# Side-chain replacements in a minibinder against FliH

The target is flagellar assembly protein FliH, or a portion of it: MNNKIIKSKKASYKGVLDLSIIDKVRVGESNLNKENDCRFRDEVIKEAIESAEIKKNEILEEAKINAQNIEKQAYEKGYSQGQKNGYEDGYKESYDEYTQKAKDEADFIKNQANLILLQANEKMTEYIKEKNKEIVRLAINMASSVLKKHFEDEESMSDLLKQIIQDYEGSSSFIVRCSSFYKDNIEKEFKLFKEETSLKSSVFVIADDSIDKGNAIIQKENGRIIVGIDCAMEKLKEELLGE

The starting binder has 65 residues: SSSSESIEDSLIKLFSDPDGKSNLEKAIIVFMIVINSGDLSPSEKITLKNFVRIIRKMIKEEKKS

The two are predicted to dock like this:
Amino acid sequence: MNNKIIKSKKASYKGVLDLSIIDKVRVGESNLNKENDCRFRDEVIKEAIESAEIKKNEILEEAKINAQNIEKQAYEKGYSQGQKNGYEDGYKESYDEYTQKAKDEADFIKNQANLILLQANEKMTEYIKEKNKEIVRLAINMASSVLKKHFEDEESMSDLLKQIIQDYEGSSSFIVRCSSFYKDNIEKEFKLFKEETSLKSSVFVIADDSIDKGNAIIQKENGRIIVGIDCAMEKLKEELLGE
Amino acid sequence: SSSSESIEDSLIKLFSDPDGKSNLEKAIIVFMIVINSGDLSPSEKITLKNFVRIIRKMIKEEKKS
């Protein structure tokens, strides 16, 4: 359904990102402070977009000029050669023949120049797509870091588990496996939660220190649910990056 | 398919804005694109929505300081 849009978008959309962002990100300004790091990344992303647009325009303009020059040179050469060869009764026939050969040669070269333009557009489109993936990776990594810090609090896990368990009204019991770090709080909070909401389900917590902080496994009658930071980040990478 | 094309188009629009969103604000938008367009189980959707709420709260608290 969107083949027409995809072809048009590849030609028109993919010329806005700057090639130089990666080099600037490699500079070791890490750990000076959070605000400077965020502003550096934002400036690098903005510069990449601007540089990519400039490079896109340069590539397209050079290809267009080269195509026009090739077309012009082929026509002028063929016309001049035809004129030199025609003097007598055969002049008109030679002129027409060389003029037609020059036009055919110019058309061939024009088509080759158009292929060069198409290839340049496709390369720019792929470059921009890769830069967007790098920006997405950075955003996911920063979110993961912030979330891991949030889940260093003993009381941080119960809210997420409450929301998930409420969505599974059909189960009579749930077994939550998570770090011992959270166990007491989860047991306390679900006791209160059960009383406040008249939840019919029983929730049992089993400490399992092989499960990293910020993650849990919820076992129910008809299967289990893996929840937390790690599986969520992997899902984001799968949906956005194809990893 | 059309779903993967929609996600890619949304990413292009998101990152073509020169107005300088912070990296955490960009992360929220990335999460919301997947929440709205991704192939998610109910628990995955709840988890991502919960994480967006956490990140939004942290952004508000940093702006107050």

The site is mostly helical, with a hydrophobic center and polar edges. Binder helix 2 lays F31 against the target's A143, M233 and L236, while helix 3 sets F51 among target residues including L147, F151 and I229. Helix 1 lies over the target's I135 and V136. Around the rim, the target presents D159, D167, K235 and E239.

All structures and binding effects described here are computed, with nothing measured. Each trial modifies the best design so far, the incumbent, and is compared with it.

## Trial 1

N23→D, K26→F and I54→V together give a large predicted loss. In the incumbent, helix 2 residues N23 and K26 rest on target M142 and graze target A139, respectively, while I54 in helix 3 meets target L147, H150 and F151. The replacements make helix 2 more negative, add a ring and trim a hydrophobic side chain. The variant cannot be placed reliably, so the cause stays unclear.

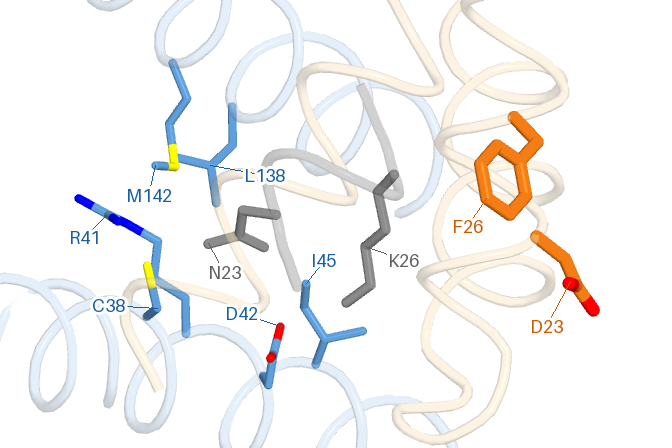
N23→D and K26→F near target R41, D42, L138 and M142, with old side chains gray, new ones orange and target residues blue. In every panel, a dashed line is a polar contact in that particular model; a bond that most other predictions lack is treated as absent in the text.

## Trial 2

With L24→F and V34→Y, both in helix 2, the design is predicted to bind much worse. F24 keeps leucine's contacts with target M142 and V146, while Y34 retains target L236 and E239 but trades L240 for K235. The binder shifts, losing hydrogen bonds from its D39 backbone and from N50. The added bulk may push it out of register, though either ring could be responsible.

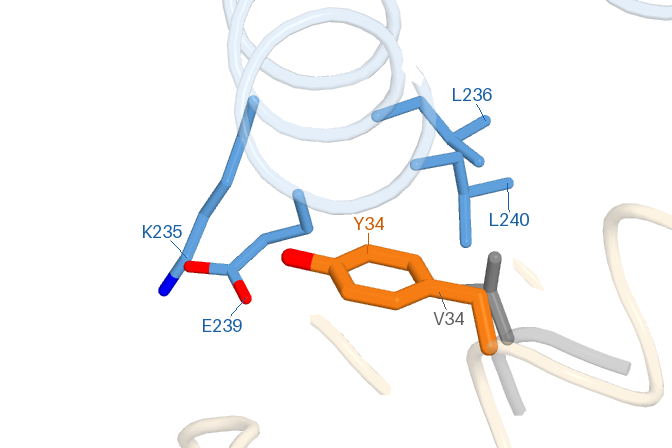
V34→Y beside target K235, L236, E239 and L240.

## Trial 3

Predicted affinity is far lower with E5→M and V34→F. Position 5, near the binder's N terminus, has no stable target contact in either form. F34 reaches target I140 and leaves E239; the binder moves, breaking its D39 hydrogen bond to target E239 and its R53 salt bridge to target D159. Two aromatics at position 34 have now accompanied displacement, suggesting room only for something compact.

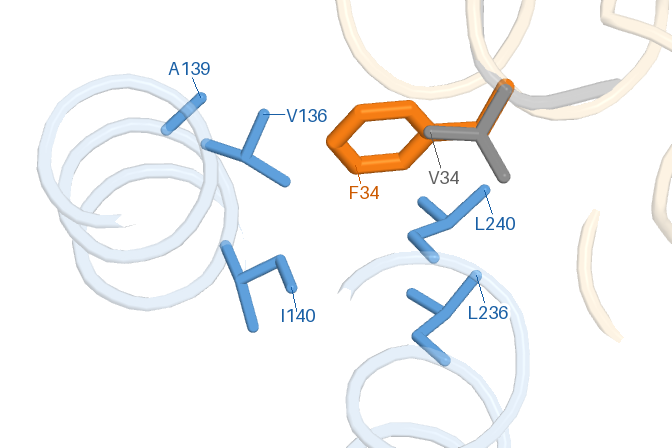
V34→F among target V136, A139, I140, L236 and L240.

## Trial 4

F15→W, L40→W and I54→W are predicted to diminish binding sharply. The original residues touch separate parts of the target: F15 in helix 1 meets I135, loop residue L40 meets K235, and I54 meets the L147 patch. No dependable bound arrangement emerges for the variant. Three large indoles may be too much to accommodate, but none can be singled out.

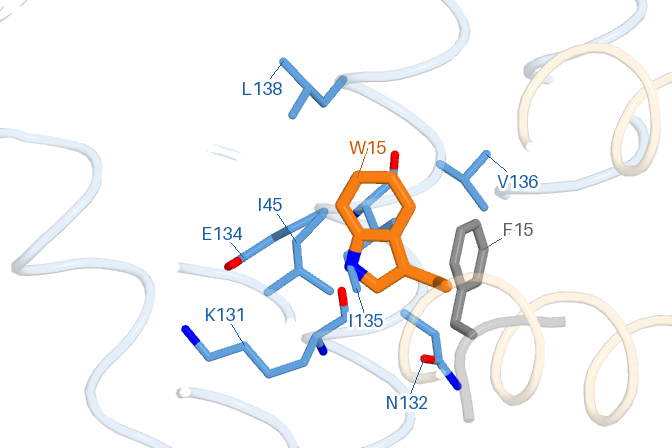
F15→W near target K131, N132, I135 and V136.

## Trial 5

Combining K21→H, F51→A and I55→L brings a large predicted loss. The binder's loop residue K21 has no lasting contact and I55 only brushes target A143 and L147, whereas F51 fills a broad hydrophobic pocket. Removing its ring is the likeliest cause. That remains an inference, since the replacements come together and the variant's placement is uncertain.

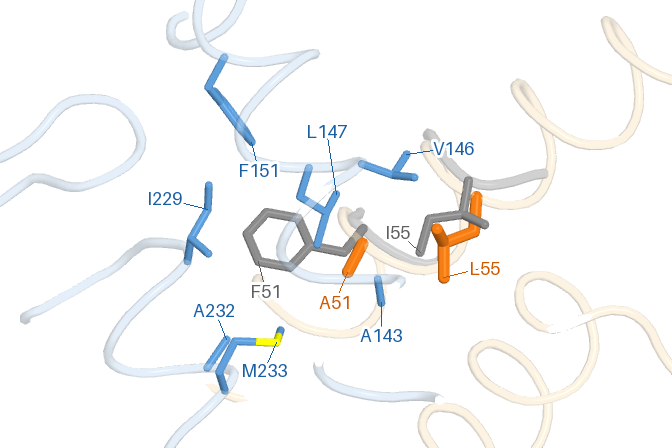
F51→A and I55→L with target A143, L147, F151, I229 and A232.

## Trial 6

D39→E and N50→L leave predicted affinity about the same. In the binder's loop, E39 keeps the backbone hydrogen bond to target K235 but drops the one to E239. In helix 3, L50 still leans on target L160 but cannot hydrogen-bond to D159, and binder R53 loses its salt bridge there too. These polar links appear dispensable, or leucine's packing compensates. The starting design remains the incumbent.

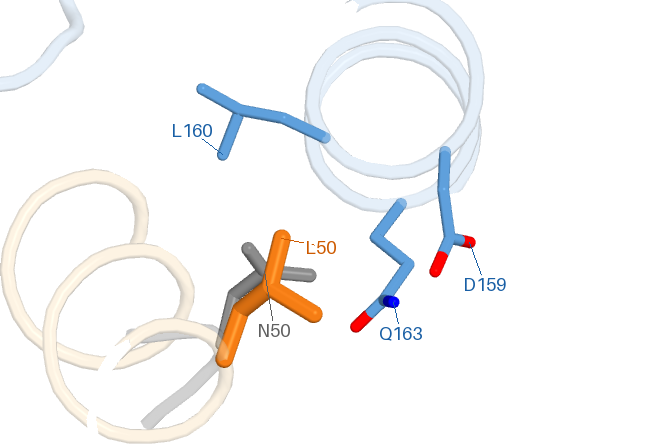
N50→L beside target D159, L160 and Q163.

## Trial 7

The pair K26→R and R53→K is predicted to bind worse. R26 loses lysine's faint touch on target A139, K53 gives up both the salt bridge to target D159 and the hydrogen bond to Q163, and the binder shifts. Charge is conserved, so arginine's reach and hydrogen-bonding geometry may matter at 53. Trial 6 suggests the lost salt bridge alone is not the explanation.

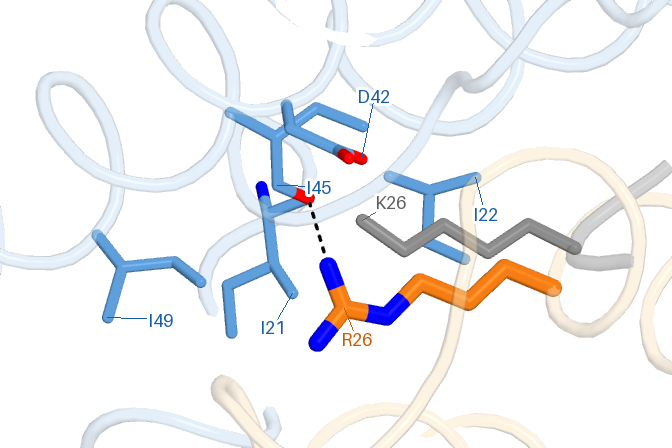
K26→R with target I21, I22, D42, I45 and I49.

## Trial 8

F15→Q, A27→T and P42→R produce a predicted gain. Where F15 lay on target I135, Q15 rests against target K131 and hydrogen-bonds to N132 and the I128 backbone. In helix 2, the slightly larger T27 keeps target A139 and adds A143. In helix 3, P42 scarcely reached target D167, whereas R42 forms a salt bridge with it and hydrogen-bonds to its backbone.

The binder also resettles, bringing I12 onto target I128 and V30 onto target A139. Better polar pairing at the edges and snugger central packing could both contribute. All three replacements enter the new incumbent.

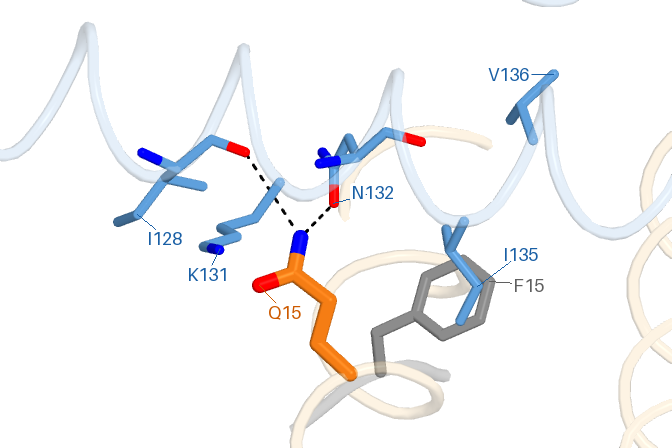
F15→Q among target I128, K131, N132 and I135.

## Trial 9

Predicted affinity is lower after L14→F, R42→H and E44→Q. F14 sits on target I135 as leucine did. H42 still hydrogen-bonds to target D167 and Q44 still touches target K235, but both helix 3 salt bridges disappear. Helix 1 also sheds some packing, although its E8 gains a salt bridge to target K129. Losing the helix 3 charge pairs plausibly accounts for some of the cost.

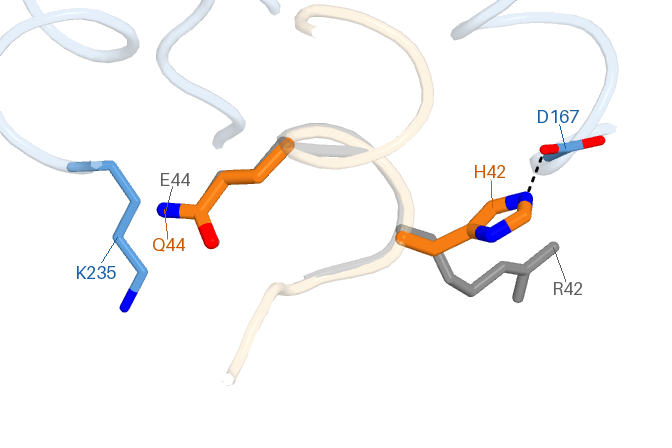
R42→H and E44→Q with target D167 and K235.

## Trial 10

L11→S, L14→V and L48→V are predicted to diminish binding. In helix 1, L11 covered target N132 and V136 and L14 covered I135; in helix 3, L48 met target L236. None of the smaller side chains holds a contact. The binder moves, bringing its D39 near the similarly charged target E239. At least one of these positions probably needs leucine's nonpolar reach.

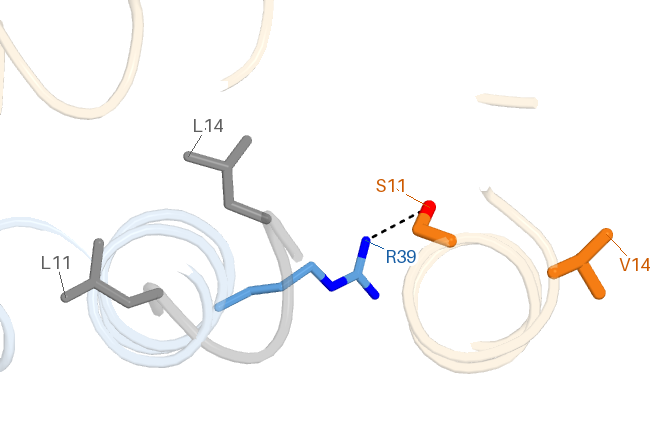
L14→V and L11→S, shown with target R39.

## Trial 11

With P18→A and L24→E, the design is predicted to bind better. A18 lightly touches target I135, where proline had no stable contact, and E24 lies on target M142 just as leucine did. Helix 1 readjusts: I7 meets target E239, I12 leaves target I128, and L11 moves its packing to target L240 while its backbone hydrogen-bonds to N132.

These contacts do not clearly explain the result. Removing proline may regularize helix 1, though neither replacement is tested alone. Both are carried forward.

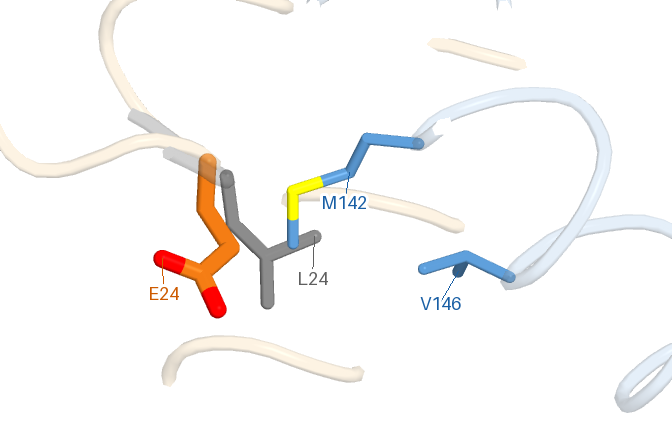
L24→E beside target M142 and V146.

## Trial 12

S43→I and I54→V make essentially no difference to predicted binding. Early in helix 3, I43 settles against target I164, Y168 and I225, which serine only skimmed. Further along, V54 keeps target L147 and H150 but falls short of F151. The effects may cancel, or both may be small, and the incumbent stays.

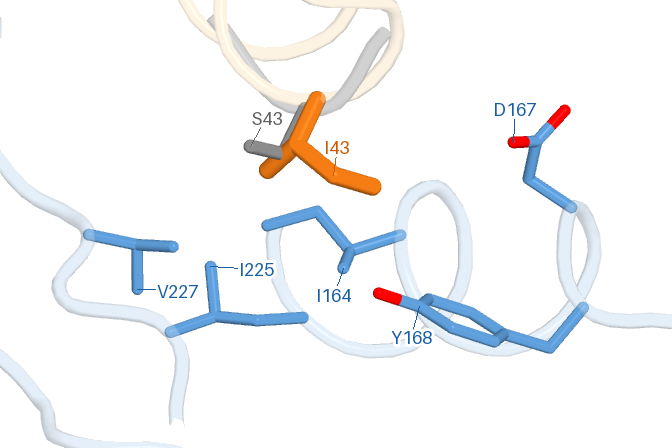
S43→I with target I164, D167, Y168, I225 and V227.

## Trial 13

S2→V, L11→A and N50→F give a predicted loss. Binder position 2 has no persistent contact before or after. A11 keeps the backbone hydrogen bond to target N132 but loses L240, and binder I7 leaves target E239. F50 lies against target D159 and L160 without asparagine's hydrogen bond. Since trial 6 tolerates losing that bond, suspicion falls on the shortened residue 11 or the bulky ring at 50.

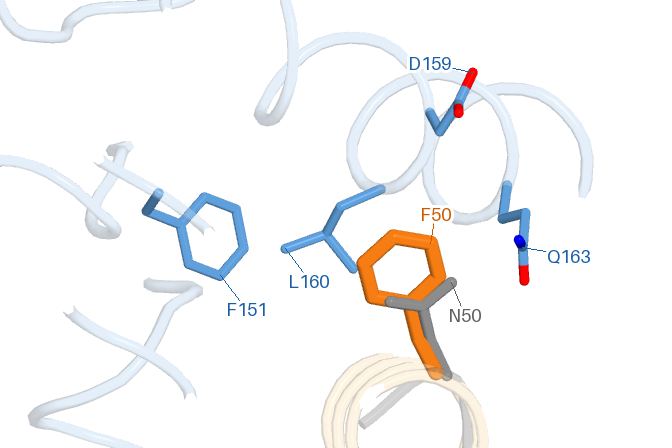
N50→F among target F151, D159, L160 and Q163.

## Trial 14

Predicted affinity is about unchanged by S10→L and I54→V. Position 10 in helix 1 does not engage the target steadily as either residue, and V54 again lets go of target F151. Taken with trial 12, this suggests valine is tolerated at 54 and points to the helix 2 replacements as the trouble in trial 1. Neither S10→L nor I54→V is kept.

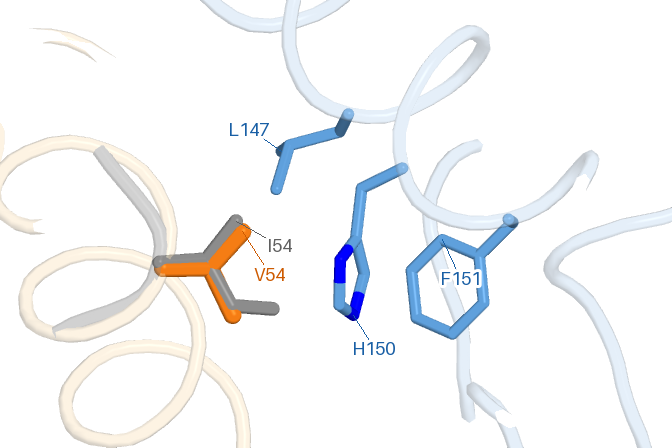
I54→V beside target L147, H150 and F151.

## Trial 15

The variant with L11→A and G38→V is predicted to bind worse. A11 again loses target L240, while V38 in the loop presses on target E239, which glycine hardly reached. The binder shifts: I7 and V34 part from target E239, and D39 loses its hydrogen bond to target K235. Shortening L11 is a recurring suspect, though valine may also restrict a loop that relies on glycine's flexibility.

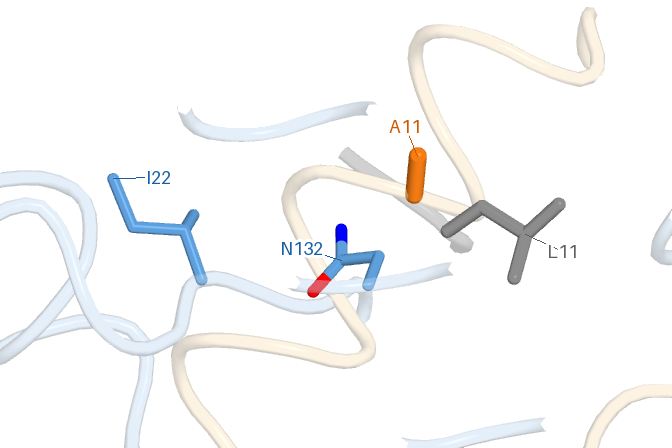
L11→A with target I22 and N132.

## The resulting design and what FliH wants

The best design overall comes from trial 11, and carries F15→Q, P18→A, L24→E, A27→T and P42→R: SSSSESIEDSLIKLQSDADGKSNEEKTIIVFMIVINSGDLSRSEKITLKNFVRIIRKMIKEEKKS

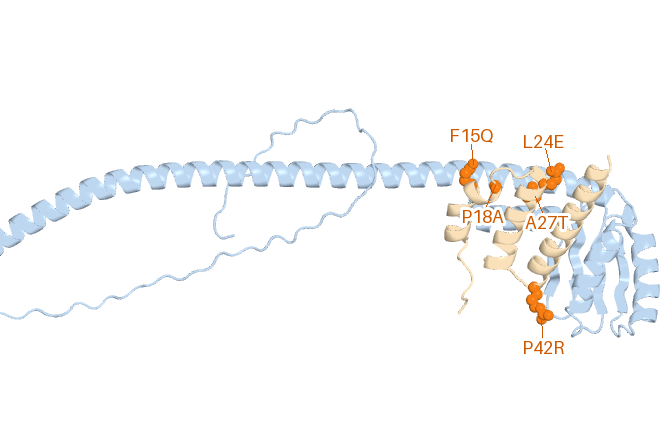
The final complex, with the target pale blue, the binder pale orange and side chains that differ from the start as orange spheres.

The predictions favor a hydrophobic center with carefully matched sizes. On the binder, that means an aromatic at 51 for the pocket around target L147 and F151, a compact residue at 34, and leucine-sized side chains at 11, 14 and 48, with the most evidence for 11. Binder F31 is also well embedded, though never varied. Position 54 appears to accept isoleucine or valine.

At the rim, they favor binder R42 opposite target D167, R53 within reach of target Q163, and E44 and the D39 backbone beside target K235. Binder Q15, A18, E24 and T27 belong to the favored combinations, but their individual contributions are unresolved.

The changes to avoid, on these predictions, are aromatics at 34, several tryptophans at once, and cutting back F51 or L11. Extra hydrophobic contact, as at binder position 43, does not guarantee a predicted gain.